Student: The target is an SCP2 sterol-binding domain-containing protein from Deinococci: MTAKELLLRMPEALDATAAGATSAVVQYEISEPVHHVLAGGELQALEGRASEPDLTVTIADTDLVELFHGRLNPMTAFMSGRLKVGGDIALAQRLVGFFDQEAMTSWAPEAEAAEASA

The starting nanobody, numbered sequentially along its chain, is: EVQLVESGGGLVQTGDSLRLSCAASGSDFSYFALAWFRQAPGKQRELVARVDSDGSTEYADFAKVRFTISRDTAKQTVYLQMSSLRPEDTAVYYCAVEFLFWYYWGQGTQVTVSS

Predicted structure:
């Protein structure tokens, strides 16, 4: 899956109970920009740029795909400048809890890429 | 390079206290939430406690009374103080960084509580 396809698919992994009443707009500056709008326990993934994002994530498409595959360490990417995050840092700390990690891992699974688990 | 190294696990008896430490290196962790998770044999990994960069804490229900998470920003260390330990607290305890949509995990430290 491409970086854009992964971001557009993320609403499928939303844990609406965990997200609760949180409202947030997250802008992704990838080759073809995408943004997320979280409100009322629902997530919309939209093409293009938001006018006033709460959080902006800047990353190359290939690096984003590597993060989803688990082959790129998000901390290493952040420290080297490959992953840039601006805006509401408190929001950035909480986002992981709003999504089903097992679901997102399945979109680029190493086990499925290997075909046969032993 | 970023490393999370847990320590302080071991074999203890019911009712004992134990303090786990997680030393974080290779980054400035003042911008990130830090957490403790645990995984008992045959069970899914579950949150124990987390602490945000501003010091706000959150606890699983089983941990609210008996466990305390804290962080020392100057030492880049997160602690889990566990008291009144029970056999059901037996698990591997993992330190984690929470950032955007991913966890970054330490290697874990074993805690075993005998009756």
């Amino acid at each position: 899956m491409t970086a854009k396809e992964l971001l557009l698919r993320m609403p499928e992994a939303l844990d609406a109970t965990a997200a609760g009443a949180t409202s947030a707009v997250v802008q992704y500056e990838i080759s073809e920009p995408v943004h997320h709008v979280l409100a009322g326990g629902e997530l919309q993934a939209l093409e293009g740029r938001a006018s006033e994002p709460d959080l902006t994530v800047t990353i190359a498409d290939t690096d984003l795909v590597e993060l989803f595959h688990g082959r790129l360490n998000p901390m290493t990417a952040f420290m080297s400048g490959r992953l840039k995050v601006g805006g509401d840092i408190a929001l950035a700390q909480r986002l992981v809890g709003f999504f089903d990690q097992e679901a997102m891992t399945s979109w680029a699974p190493e086990a499925e890429a290997a075909e046969a688990s032993a | 390079e970023v490393q999370l190294v847990e320590s302080g696990g071991g074999l203890v008896q019911t009712g004992d206290s134990l303090r786990l430490s997680c030393a974080a290196s290779g980054s400035d962790f003042s911008y990130f939430a830090l957490a403790w998770f645990r995984q008992a044999p045959g069970k899914q990994r579950e949150l124990v406690a987390r602490v945000d960069s501003d010091g706000s804490t959150e606890y699983a229900d089983f941990a609210k009374v008996r466990f305390t998470i804290s962080r020392d920003t100057a030492k880049q260390t997160v602690y889990l103080q566990m008291s009144s330990l029970r056999p059901e607290d037996t698990a591997v305890y993992y330190c984690a960084v929470e950032f955007l949509f991913w966890y970054y995990w330490g290697q874990g430290t074993q805690v075993t509580v005998s009756s």

Tutor: All structures and binding outcomes here are a model's predictions, not laboratory measurements.

Student: What happens with the binder mutations Y31F, D52S and W102V?

Tutor: In CDR1, Y31 hydrogen-bonds through its backbone to target Q93, which D52 in CDR2 only grazes. W102 in CDR3 lies against target L67, F68 and P74. The variant is predicted to improve binding and becomes the parent. F31 keeps its bond and reaches target F78, while V102 retains only L67. Binder A33 and R50 lose hydrogen bonds to Q93, but V2 gains one to target N73. A smaller residue at 102 may let CDR3 settle better, though the mutations' effects cannot be separated.

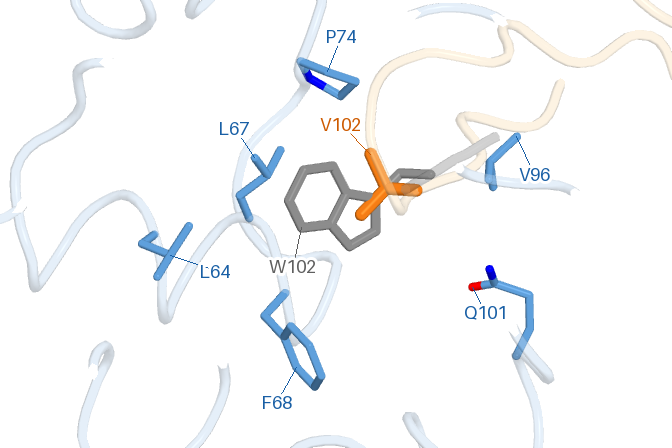
W102V near target L67, F68 and P74, with the old side chain gray, the new one orange and target residues blue. Dashes in these pictures mark polar contacts in a single prediction; the discussion ignores those that don't recur across predictions.

Student: How about E98S, F101I and Y103S in CDR3?

Tutor: E98 and Y103 touch target V96, and Y103 also meets Q101. F101 sits among target M10, Y28, L64, L67 and F68. The predicted loss is large, with no reliable placement of the binder. Smaller side chains probably leave this mostly hydrophobic site underfilled.

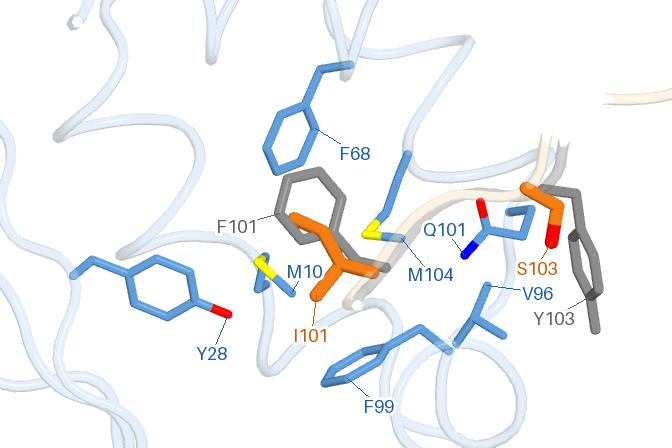
F101I and Y103S with target M10, Y28, F68, V96 and Q101.

Student: And A33S with V102F?

Tutor: A33 rests on target Q93, and V102 on target L67. The pair is predicted to weaken binding sharply. S33 has no lasting contact, and although F102 adds target F68, neighbouring F101 loses target L64. The added ring may crowd the loop, or the lost contact at 33 may matter.

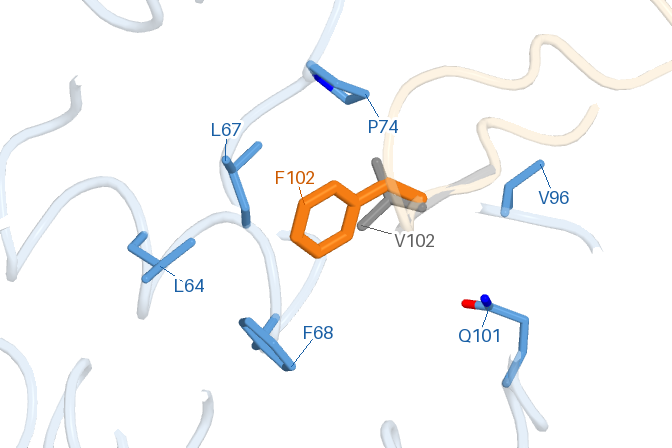
V102F beside target L64, L67 and F68.

Student: What do F32H and E98F do?

Tutor: F32 lies against target M75 and F78, and E98 against V96. These mutations are predicted to impair binding severely, and the binder's position becomes uncertain. Polar histidine may suit that greasy patch poorly, and a ring at 98 may not fit.

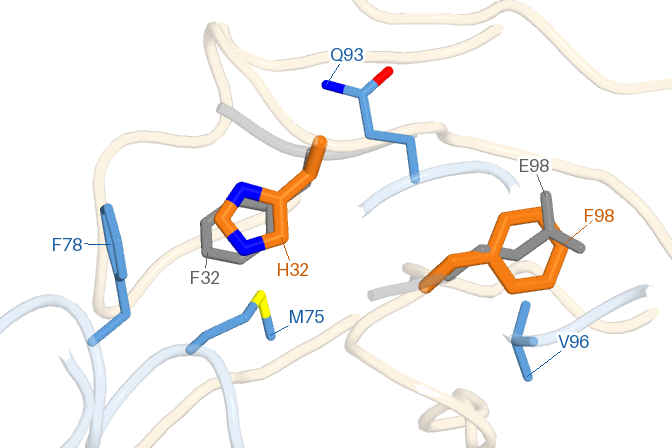
F32H and E98F overlaid on the parent's pose, with target M75, F78 and V96.

Student: What about F32L with L100I?

Tutor: F32 covers target M75 and F78. L100 touches target V57, L83 and A92, and forms backbone-to-backbone hydrogen bonds with A92 and V96. The result is a large predicted loss. L32 keeps only M75, while I100 preserves the bonds but packs against V57 alone. Thinner hydrophobic packing, perhaps especially without the ring at 32, is a plausible cause.

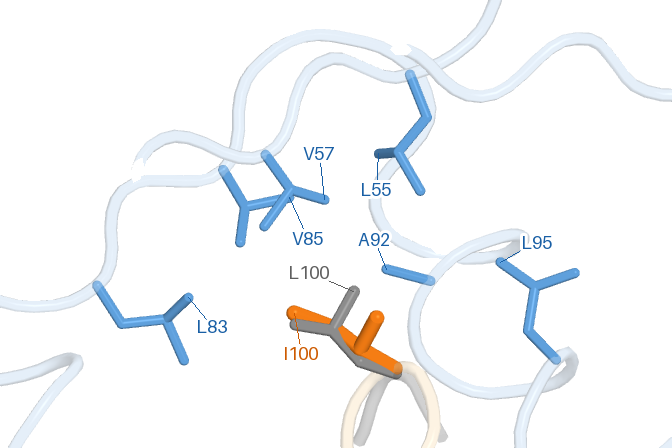
L100I among target V57, L83, V85 and A92.

Student: And if L100I comes with F99L and Y103H?

Tutor: Beside L100, binder F99 touches target L83, V85 and A92, while Y103 meets V96 and Q101. Predicted binding is essentially unchanged, so the parent stays. L99 contacts target A92 and Q93, I100 contacts Y28, V57 and A92 with its backbone bonds intact, and H103 keeps Q101. Isoleucine thus seems tolerable here, which casts suspicion on F32L in the previous variant.

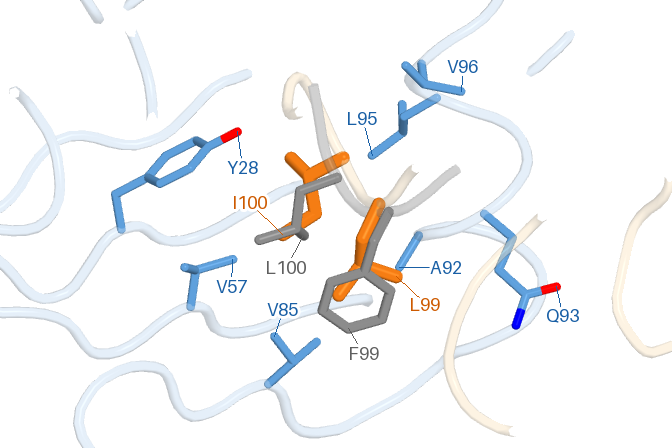
L100I and F99L with target Y28, V57, A92 and Q93.

Student: How do F99K and V102F fare?

Tutor: F99 leans on target L83, V85 and A92, and V102 on L67. The variant is predicted to diminish binding greatly, and no dependable complex emerges. Burying lysine's charge among nonpolar residues is probably costly, and bulk at 102 may add to that.

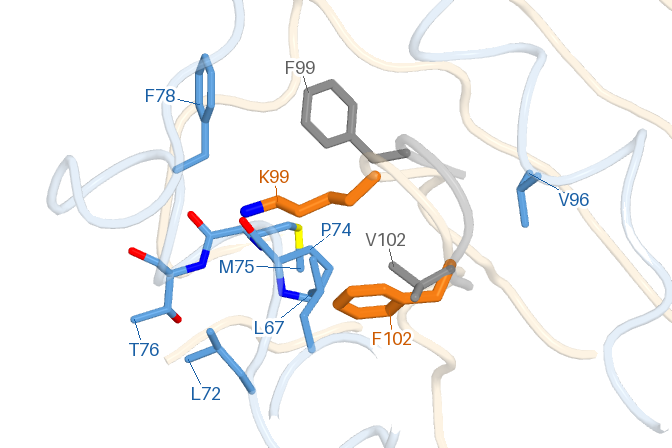
V102F and F99K superimposed on the parent's pose, near target L67, P74 and F78.

Student: What follows from E98Y and F101D?

Tutor: E98 touches target V96, while F101 fills the pocket around target M10, Y28 and F68. The predicted loss is severe, leaving no trustworthy contacts to read. Aspartate would bring a charge into a largely nonpolar space, a likely penalty.

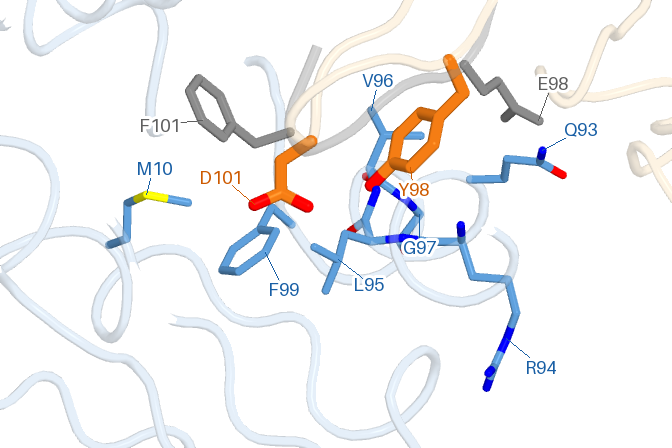
F101D and E98Y placed on the parent's pose, with target M10, L95 and V96.

Student: And E98Y with F101G?

Tutor: The same V96 contact and pocket are involved. This pair is also predicted to weaken binding greatly, with no settled pose. Glycine has no charge but would empty the pocket and loosen the loop. Since both variants carry E98Y, position 101 cannot take all the blame.

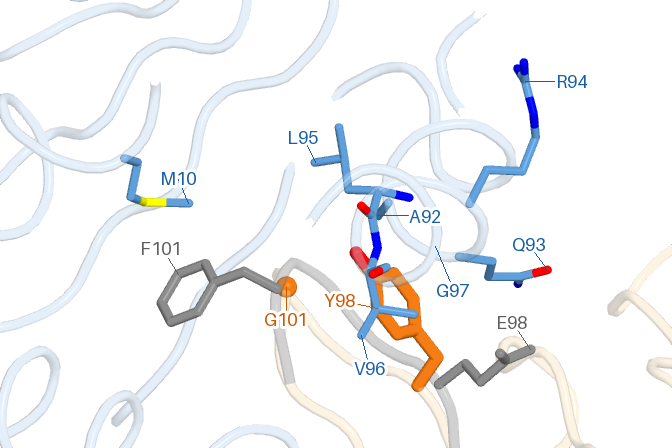
F101G and E98Y overlaid on the parent's pose, with target M10, L95 and V96.

Student: What about E98K, L100Y and Y104L?

Tutor: E98 meets target V96, and L100 meets V57, L83 and A92. Y104 lies along target N73, P74 and M75, hydrogen-bonding to N73. Together the mutations are predicted to impair binding heavily, and the binder cannot be placed with confidence. Tyrosine may be too large at 100, or the charge reversal at 98 may be unfavorable.

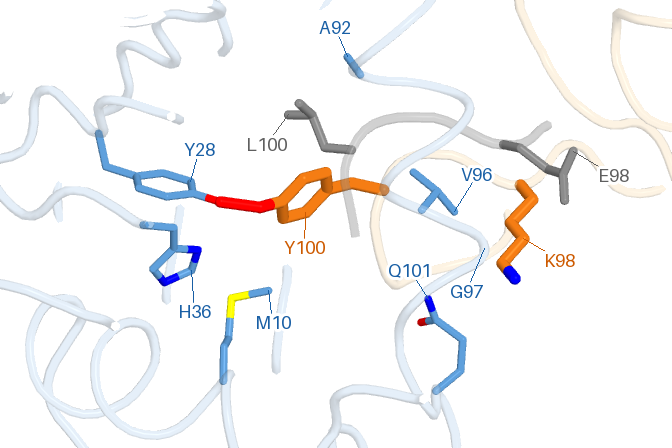
L100Y and E98K near target Y28, A92 and V96.

Student: How does Y104L do alongside D54G?

Tutor: D54 in CDR2 has no stable target contact, and Y104 has the packing and bond just described. This variant is predicted to strengthen binding and becomes the parent. L104 loses the hydrogen bond but still touches target N73, P74 and M75, and binder L100 gains target V85. G54 makes no lasting contact. Packing seems sufficient at 104, but the contacts do not clearly explain the gain.

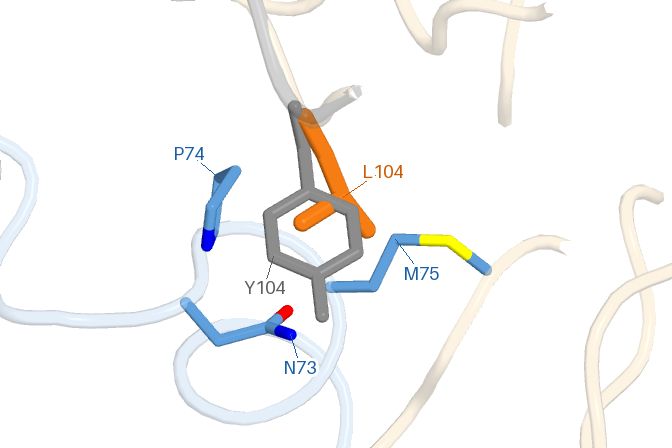
Y104L against target N73, P74 and M75.

Student: What happens with S52R, L100M and F101L?

Tutor: S52 brushes target Q93. L100 sits among target V57, L83, V85 and A92, and F101 among M10, Y28, L67 and F68. There is a large predicted loss, without a credible pose. Both CDR3 replacements are hydrophobic, so shape may matter too, although the bulky arginine could also be responsible.

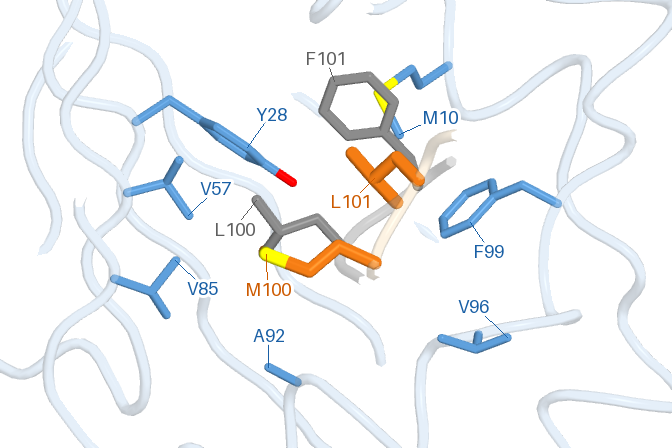
L100M and F101L with target M10, Y28, V57 and V85.

Student: And L100F with F101V?

Tutor: L100 and F101 occupy those same adjoining pockets. Moving the ring one position earlier is predicted to diminish binding steeply, and the arrangement of the complex is unresolved. It may overfill the first pocket while underfilling the second.

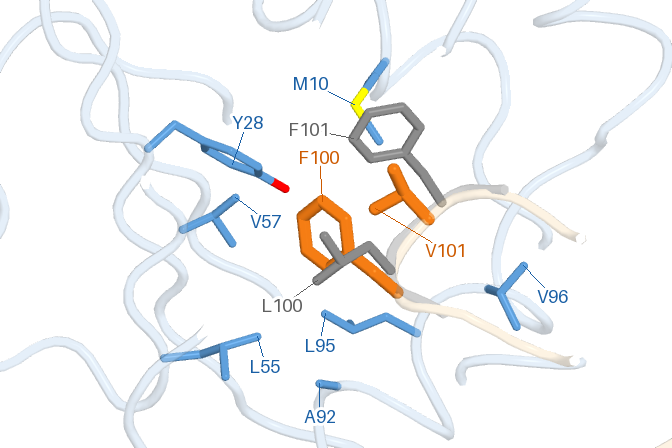
L100F and F101V among target M10, Y28, V57 and A92.

Student: What do L34V, S52D and F99W bring?

Tutor: L34 has no consistent target contact, S52 skims target Q93, and binder F99 now touches target F78, L83 and V85. They bring a predicted gain, making this the parent. W99 spans target P74, F78, V85, I89, A92 and Q93, and binder R50 regains its hydrogen bond to the Q93 backbone. V34 and the restored D52 add no contacts. The broader ring is the likeliest contributor, though no variant isolates it.

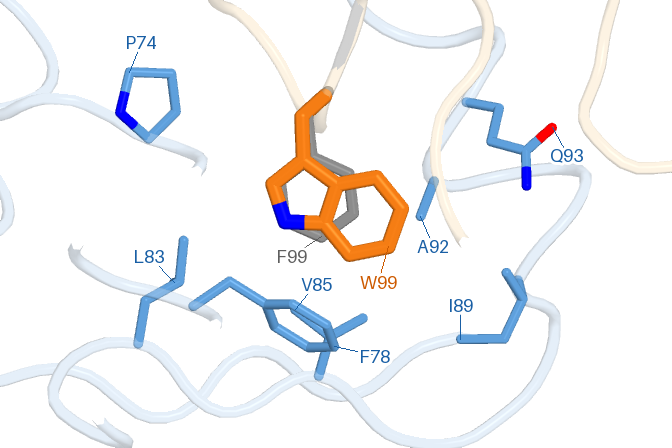
F99W with target P74, F78, V85, I89, A92 and Q93.

Student: How about D52N, L100F and V102F?

Tutor: D52 grazes target Q93, L100 contacts V57, L83, V85 and A92, and V102 touches L67 and P74. The variant is predicted to weaken binding drastically. N52 changes little. F100 keeps its backbone bonds but trades packing on target V85 and A92 for Y28. F102 spreads onto target L64 and F68, while binder F101 loses L67 and F68 and R50 loses its bond. The new rings seem to displace F101.

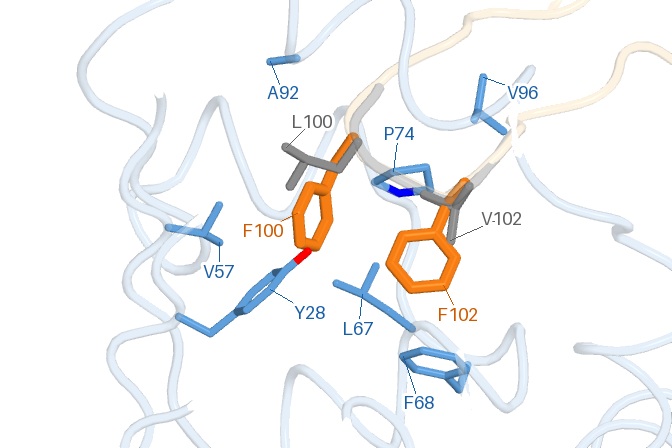
L100F and V102F near target Y28, V57, L67 and F68.

Student: And F31G, L100K and Y103L?

Tutor: F31 touches target F78 and bonds to Q93, L100 fills the pocket by target V57, and Y103 meets target V96 and Q101. The predicted loss is large, with no convincing placement. A buried lysine is a likely cause, perhaps compounded by removing both rings.

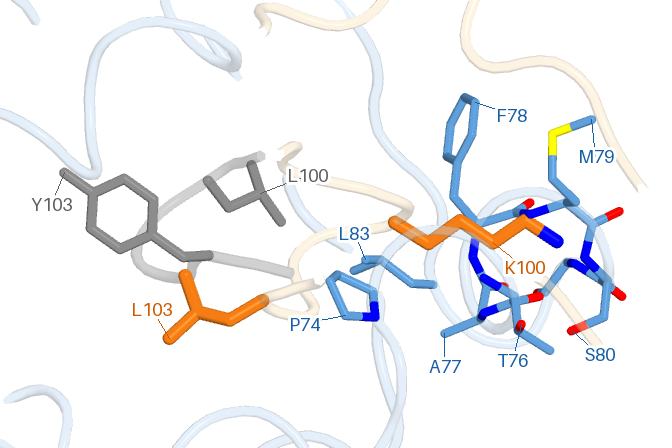
L100K and Y103L laid over the parent's pose, with target P74, F78, M79 and L83.

Student: Which design comes out best overall?

Tutor: The one carrying Y31F, L34V, D54G, F99W, W102V and Y104L, a combination predicted to boost binding greatly over the start, with a confidently modelled interface: EVQLVESGGGLVQTGDSLRLSCAASGSDFSFFAVAWFRQAPGKQRELVARVDSGGSTEYADFAKVRFTISRDTAKQTVYLQMSSLRPEDTAVYYCAVEWLFVYLWGQGTQVTVSS

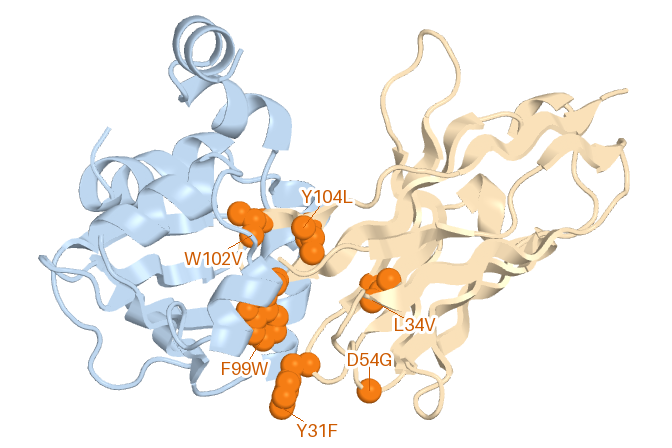
The final complex, with the target pale blue, the binder pale orange and side chains that differ from the start as orange spheres.

Student: So what does this target want from a binder?

Tutor: The predictions favor a hydrophobic CDR3 with carefully sized side chains. That means a broad aromatic at 99, against target F78, V85 and I89; leucine or possibly isoleucine at 100, with its backbone bonded to target A92 and V96; phenylalanine at 101, by target M10 and Y28; and a small residue such as valine at 102.

Around that core, they favor binder F31 and F32 on the target's M75 and F78 patch, leucine at 104 beside target P74, and hydrogen bonds from binder F31, R50 and S53 to target Q93.

They disfavor charges at 99 to 101, rings at 100 or 102, and replacing F32, E98 or F101. Because the mutations always come in groups, each of these preferences remains an inference.